Q: The site on this target, the UPF0102 protein CPF_1959 from Clostridium perfringens, features a tyrosine partway along its first helix, near a sheet rich in aromatic residues.

The target is: MKKYNKSIGFYGEDLSAKFLKKEGYSILEKNFNCSSGEIDIIAIKDEIISFIEVKSRFSNSFGNPKESVTCSKQGRIINAAKYYLHVKKLYNYYIRFDVIEVNFHIDSSKYELNFLKDAFRV

The starting minibinder is: SEEGTETLDANGRVSKITVIVPISLDLARGYLVFAKESIVDAQALLAETEAAIAGGREELRREAAHIRADIRSLRRIRDLLREYLRAGQ

Predicted structure:
């Protein structure tokens, strides 16, 4: 079992938060955890609350996301989102579940960020 | 200098945004620190794993091989970041 798993995921989440701010989002929470699940970023724009899963990887080419969020992981995100909305008393907002993929291409000193809106639904 | 594209769904709404962005020197410096820390942590885990193998936990040999591969990959990333920072003056 690995115990040094803080490498690329941290940077992907940081870059995702910066991107979302540039796109007009306000960040409500990062790395939200509860007993039923976890959410990487929670953000709001235009009265829509987005629950965002961030996936980070190294890539030798820019391109297509390889993986969708599994049904099991979607369930955990949805449950954590319901808990968050209840605890924060955020009852009058439209909600959305999004994915951000961050592909690092270190040898060209660039990253590719893919923001997939409405990637899955309740 | 960011480059971006948008993809639309069947209803004409933006469903995907793609941007390709240079890694800033400030972020590269932070990534280098993190890579160095990750190497140290991985080396410590490898030492624990190898001790357990020597103590009879032979099923951990594949895990040790994975940790060694991870260390090689992290060292490559560290070296690329060092070169990027040197060139990015």
């Amino acid at each position: 079992m690995k115990k040094y798993n803080k490498s690329i995921g941290f940077y992907g989440e940081d870059l995702s938060a910066k991107f979302l701010k540039k796109e007009g989002y306000s960040i409500l929470e990062k790395n939200f955890n509860c007993s039923s699940g976890e959410i990487d970023i929670i953000a709001i724009k235009d009265e829509i609350i987005s629950f965002i899963e961030v996936k980070s990887r190294f890539s030798n080419s820019f391109g297509n996301p390889k993986e969708s969020v599994t049904c099991s992981k979607q369930g955990r995100i949805i449950n954590a989102a319901k808990y968050y909305l209840h605890v924060k008393k955020l009852y009058n907002y439209y909600i959305r579940f999004d994915v951000i993929e961050v592909n690092f291409h270190i040898d060209s000193s660039k990253y590719e960020l893919n923001f997939l809106k409405d990637a899955f639904r309740v | 200098s960011e480059e971006g594209t948008e993809t639309l769904d069947a209803n004409g709404r933006v469903s995907k945004i793609t941007v390709i962005v240079p890694i800033s020197l400030d972020l590269a410096r932070g990534y280098l620190v993190f890579a160095k820390e990750s190497i140290v942590d991985a080396q410590a885990l490898l030492a624990e794993t190898e001790a357990a193998i020597a103590g009879g936990r032979e099923e951990l040999r594949r895990e040790a091989a994975h940790i060694r591969a991870d260390i090689r990959s992290l060292r490559r990333i560290r070296d690329l970041l060092r070169e990027y920072l040197r060139a990015g003056q």

How do they meet?

A: That tyrosine, target Y11, faces the binder's first helix. The binder's second strand pairs with the target's backbone from S109 to K117, and its second helix lies against target F58 and I106. All structures and outcomes here are computed predictions, and none has been confirmed by experiment.

Q: What does V14Y/I17W do to the binder?

A: Loop residue V14 grazes target K117, while I17, on the pairing strand, rests on target F19 and F115 and shares a backbone hydrogen bond with F115. The variant ranks worse and is dropped. It has no reliable docked position, so contacts cannot explain the loss.

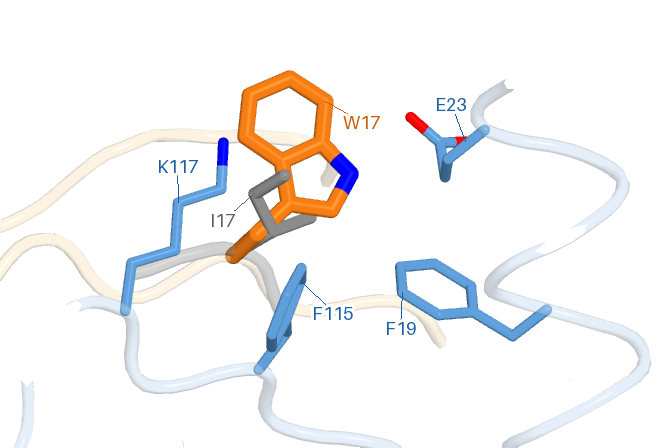
I17W is shown with target F19, E23, F115 and K117, with the old side chain gray, the new one orange and target residues blue. The close-ups each come from a single predicted structure, whose polar contacts are dashed; some don't hold up in repeat predictions, and the text doesn't count them.

Q: And Y31A/F34V, in the first helix?

A: Y31 lies against target Y11 and F104, and F34 against target K6, S7 and Y11. The pair ranks better and becomes the incumbent, the design that further changes build on. A31 only brushes target Y11 and F58, while V34 meets target S7, I8 and Y11. Binder S38 gains a hydrogen bond to the backbone of target Y4, and binder L80 reaches target D107. Less bulk may let the helix settle, though neither change can be credited alone.

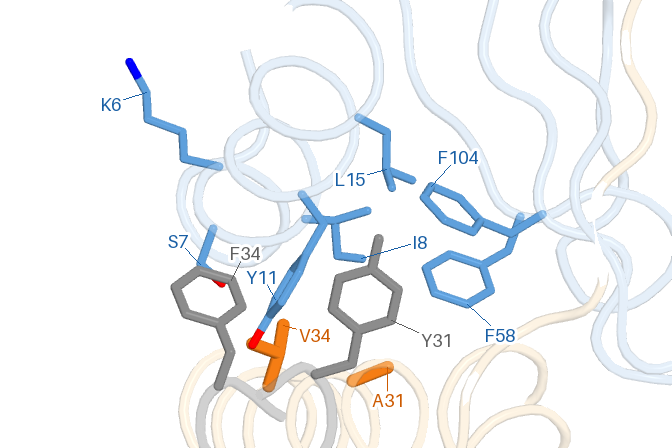
Y31A/F34V is shown with target K6, S7, I8, Y11, L15, F58 and F104.

Q: What about V14Y by itself?

A: V14 has only that glancing contact with target K117. The predicted effect is negative. Y14 leans on target L116, but the ring may suit this loop poorly.

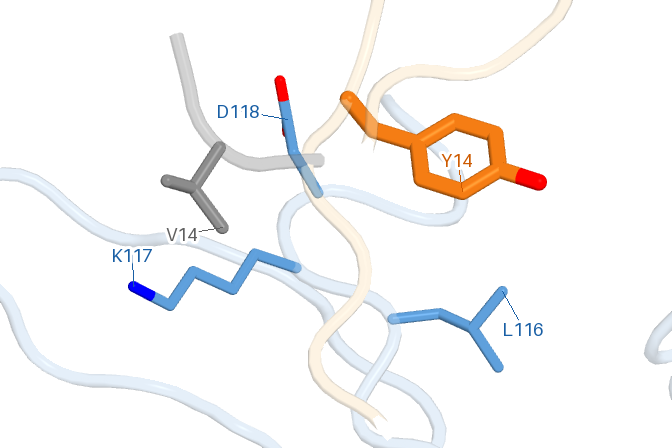
V14Y is shown near target L116, K117 and D118, with the old binder laid onto the new pose.

Q: How does I20E fare?

A: I20, on the pairing strand, touches target K110 and E112. The ranking holds about level, and the incumbent stays. E20 forms a salt bridge with target K110 but sits near the like charge of target E112, so attraction and repulsion may cancel.

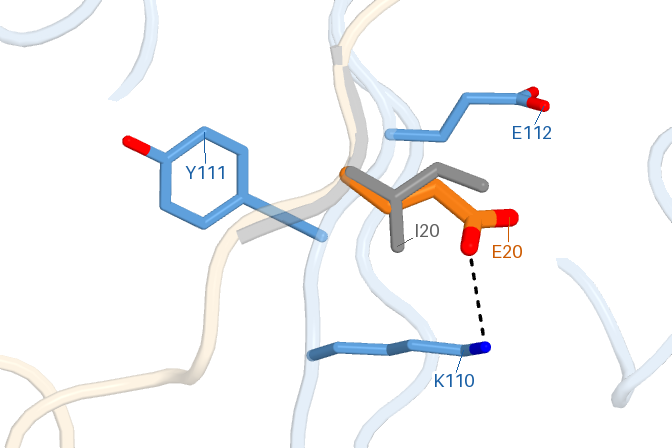
I20E is shown with target K110, Y111 and E112.

Q: What happens with G30F?

A: In the first helix, G30 hydrogen-bonds through its backbone to target Y11. The predicted effect is neutral. F30 rests on that tyrosine while binder V34 loses touch with it, which suggests an even trade.

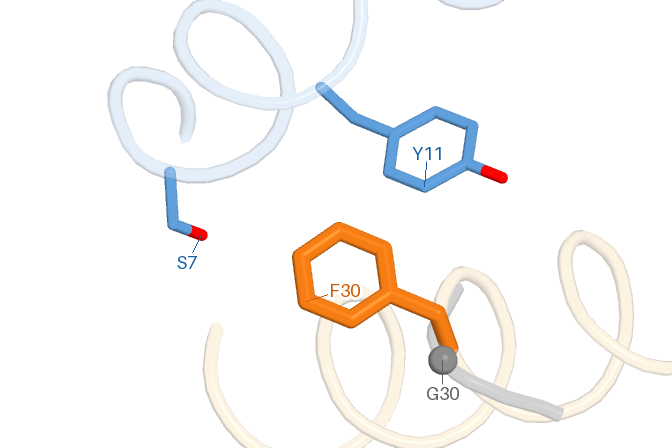
G30F is shown beside target S7 and Y11.

Q: And L27A/L74E?

A: L27, in the first helix, contacts target Y11 and Y111, and L74, in the second, contacts target F62. This trial ranks far worse, and no dependable complex is predicted. Trimming one leucine and charging the other probably disrupts hydrophobic packing, but their shares cannot be separated.

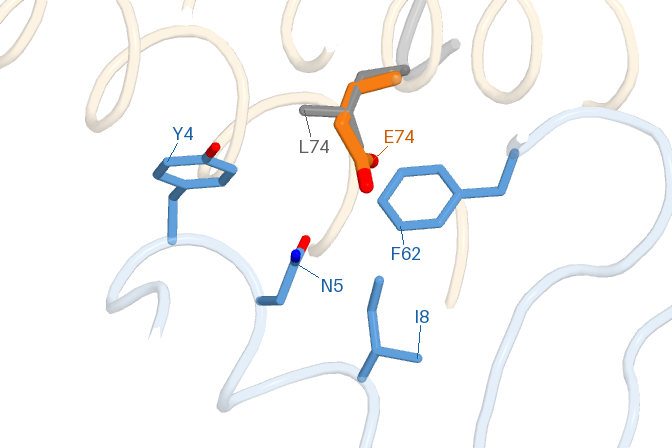
L74E is shown with target Y4, N5, I8 and F62, with the variant laid onto the earlier design's pose.

Q: What does V34I do?

A: V34 sits against target S7, I8 and Y11. The variant ranks about the same, so valine stays. I34 keeps target S7 and Y11, and the spot seems to accept either branched side chain.

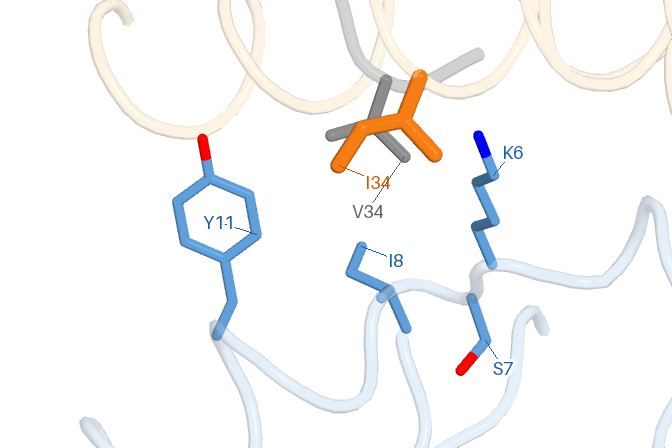
V34I is shown with target K6, S7, I8 and Y11.

Q: How about G4R, in the binder's first strand?

A: G4 has no lasting contact with the target. The predicted effect is positive, and G4R joins the incumbent. R4 forms a salt bridge with target E23, while binder L27 trades target Y11 for L15 and binder S73 meets target S61. The likely benefit is a long cationic side chain reaching an acid that glycine cannot.

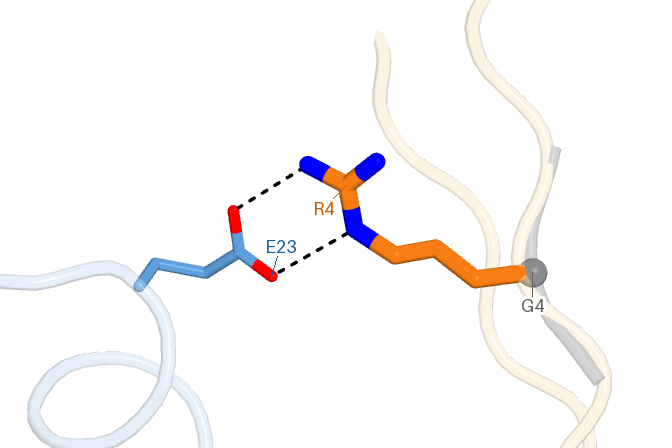
G4R is shown with target E23.

Q: What comes of I23Q/R76Y?

A: I23, in the loop after the pairing strand, nestles among target I106, S109, K110 and Y111. R76, in the second helix, skims target N60. Together the changes rank worse. Q23 keeps its backbone hydrogen bond and packing with target S109 but loses the other partners, and Y76 finds no steady one. The binder shifts, and its S38 loses the bond to target Y4. Lost hydrophobic packing at position 23 is a plausible cause, though it is not isolated.

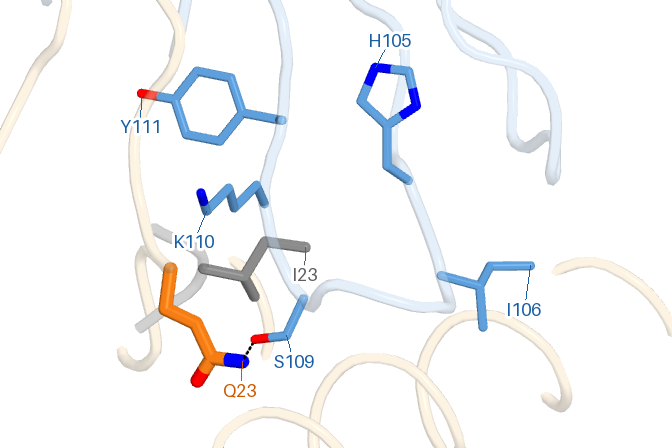
I23Q is shown with target H105, I106, S109, K110 and Y111.

Q: And V21M/D41Y?

A: V21 touches target Y111 and pairs with its backbone, while D41, in the first helix, touches target Y4. The ranking hardly moves. M21 preserves both interactions, as backbone pairing allows, and Y41 adds target K3 without evident benefit.

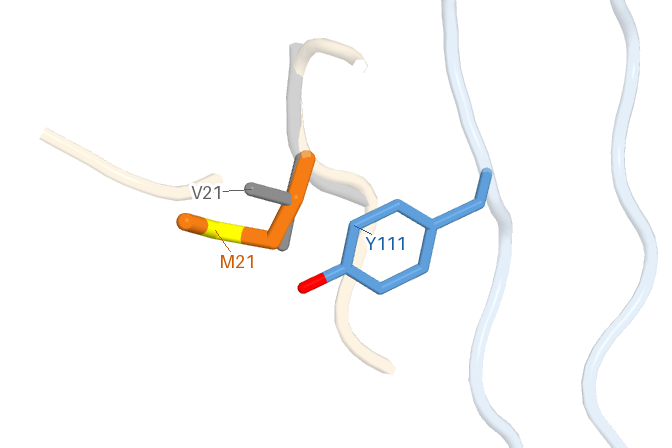
V21M is shown against target Y111.

Q: What does A31L do?

A: A31 makes only faint contact with target Y11. This variant ranks far better and becomes the incumbent. L31 packs against target F58 and F104, binder V34 also reaches F58, and binder L27 regains target Y11. Leucine probably fills a hydrophobic hollow that alanine leaves empty and that the original tyrosine, bulkier and polar at its tip, may fit less well.

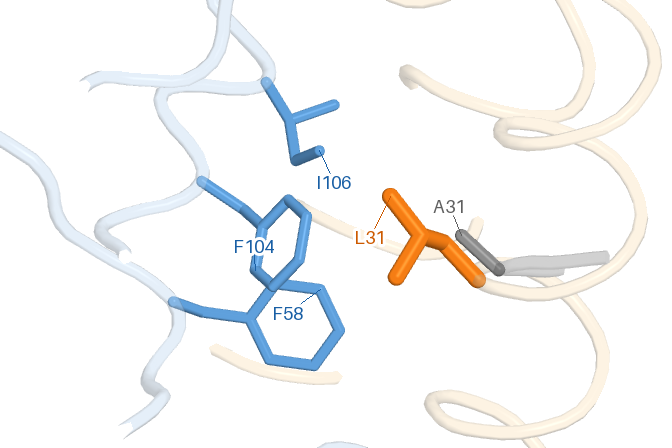
A31L is shown with target F58, F104 and I106.

Q: How does I67V/Y84R fare, in the second helix?

A: I67 grazes target Y4, and Y84 rests on target S109. The predicted effect is neutral. V67 has no steady partner, and R84 hydrogen-bonds to target S109, perhaps replacing the ring's packing with something of similar worth.

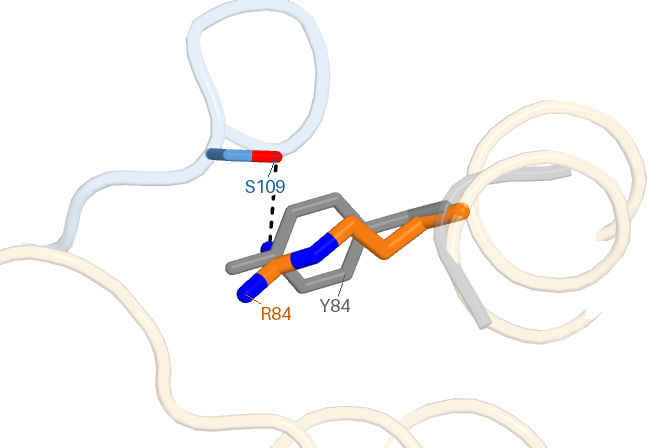
Y84R is shown beside target S109.

Q: What about D70I?

A: D70, in the same helix, touches target M1 and Y4 and hydrogen-bonds to the latter. The design ranks about level with the incumbent. I70 makes no stable contact, and binder A42 and L45 also let go of target Y4, so packing at this end of the target may count for little.

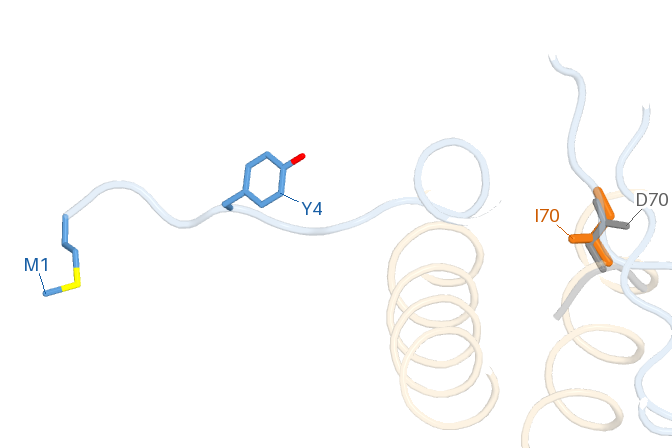
D70I is shown with target M1 and Y4.

Q: And E37N?

A: E37, in the first helix, hydrogen-bonds to target S7. The ranking is essentially unchanged. The shorter N37 loses that bond, and binder D70 loses its bond to target Y4. Water may satisfy these polar groups about equally well.

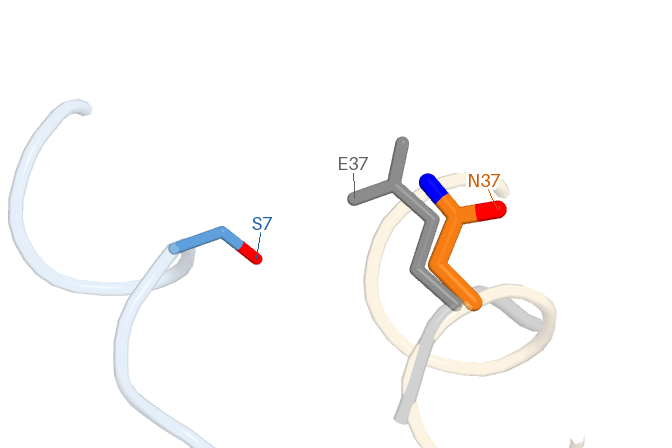
E37N is shown near target S7.

Q: What happens with L80M?

A: L80, in the second helix, lies against target I106 and D107. The result ranks neither better nor worse. M80 keeps both partners, as might be expected of a similarly sized hydrophobic residue.

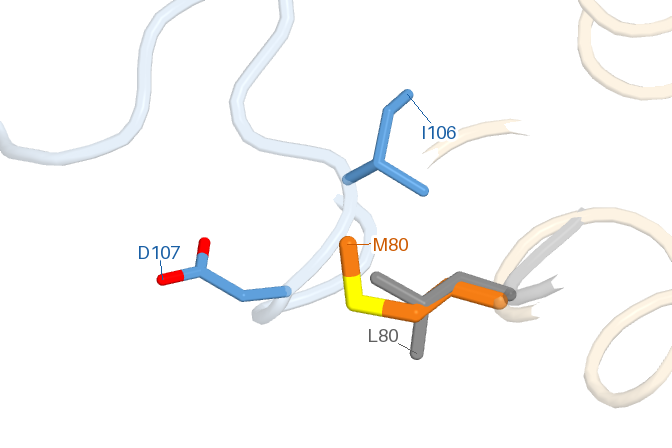
L80M is shown with target I106 and D107.

Q: And I77L, a turn away?

A: I77 contacts target F58 and I106. Here the predicted effect is negative. L77 touches the same residues, but binder L74 loses target F58. The different branching may disturb the neighboring packing, although the contacts give only that hint.

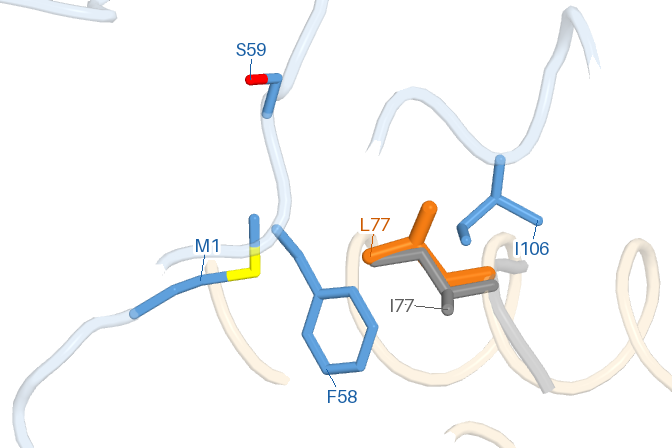
I77L is shown with target M1, F58, S59 and I106.

Q: What does A42L do?

A: A42, in the first helix, touches target Y4. The variant ranks about the same. L42 has no steady partner, and binder L45 and D70 lose interactions with target Y4, while binder L31 gains target Y11 and binder E37 gains target N5. The losses may be cheap or offset.

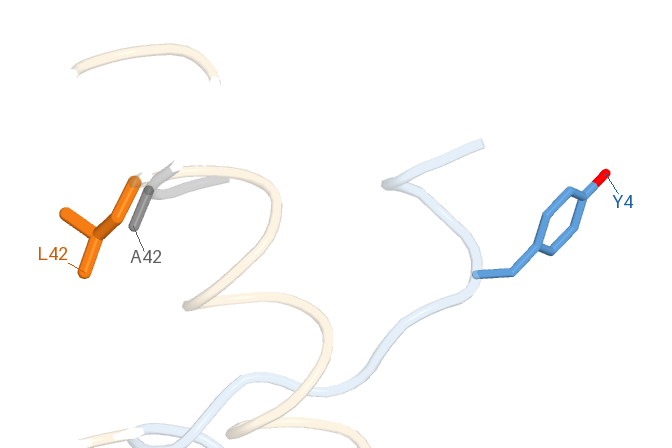
A42L is shown near target Y4.

Q: How about A54R?

A: A54, further along that helix, has no regular contact with the target. The predicted effect is neutral. R54 has none either, presumably because it lies outside the interface.

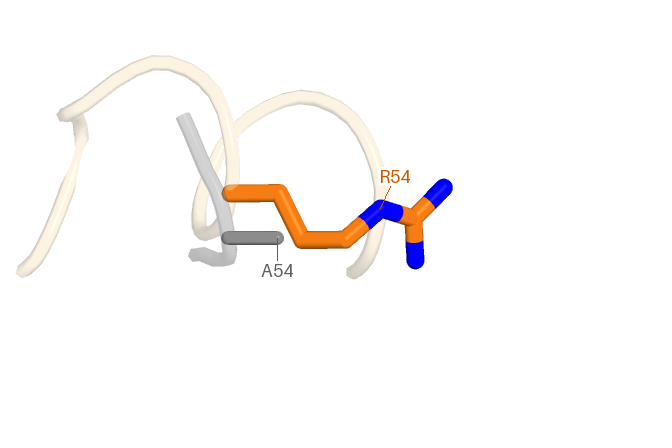
A54R is shown with no target residue close enough to draw.

Q: Which design ranks best overall?

A: The incumbent carrying G4R/Y31L/F34V relative to the start. It ranks far better than the starting design, and its interface is predicted with confidence.

Its sequence is: SEERTETLDANGRVSKITVIVPISLDLARGLLVVAKESIVDAQALLAETEAAIAGGREELRREAAHIRADIRSLRRIRDLLREYLRAGQ

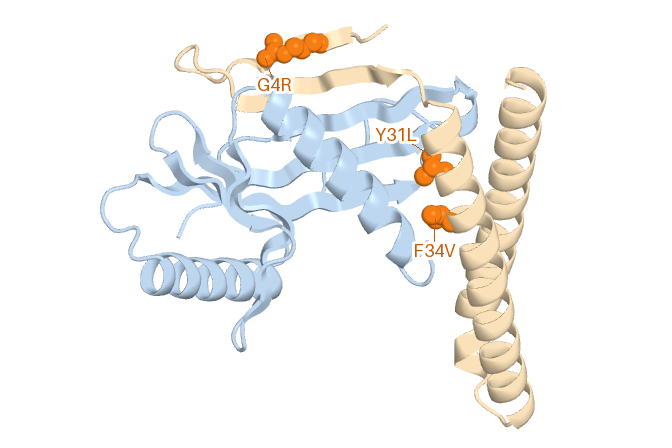
The final complex is shown with the target pale blue, the binder pale orange and side chains that differ from the start as orange spheres.

Q: What does this target want from a binder?

A: The predictions favor a paired strand backed by well-fitted aliphatic side chains. Binder S15, I17, V19, V21 and I23 hydrogen-bond along the target's backbone from K117 to S109, with I17 and V19 also covering target F19. From the helices, the favored set is leucine at 31 against target F58 and F104, valine or isoleucine at 34 against target S7 and Y11, and isoleucine at 77 against target F58 and I106. Binder L27 and L74 flank that patch. At the edge, arginine at binder position 4 is favored opposite target E23.

The predictions argue against alanine at binder position 31, tyrosine at 14 and leucine at 77. With less certainty, because the changes come in pairs, they also disfavor tryptophan at 17, aromatic rings at both 31 and 34, and giving up hydrophobic bulk at 23, 27 or 74. The changes tried at binder positions 20, 30, 37, 42, 54, 70 and 80 make little difference, so an added contact alone is no sign of stronger predicted binding.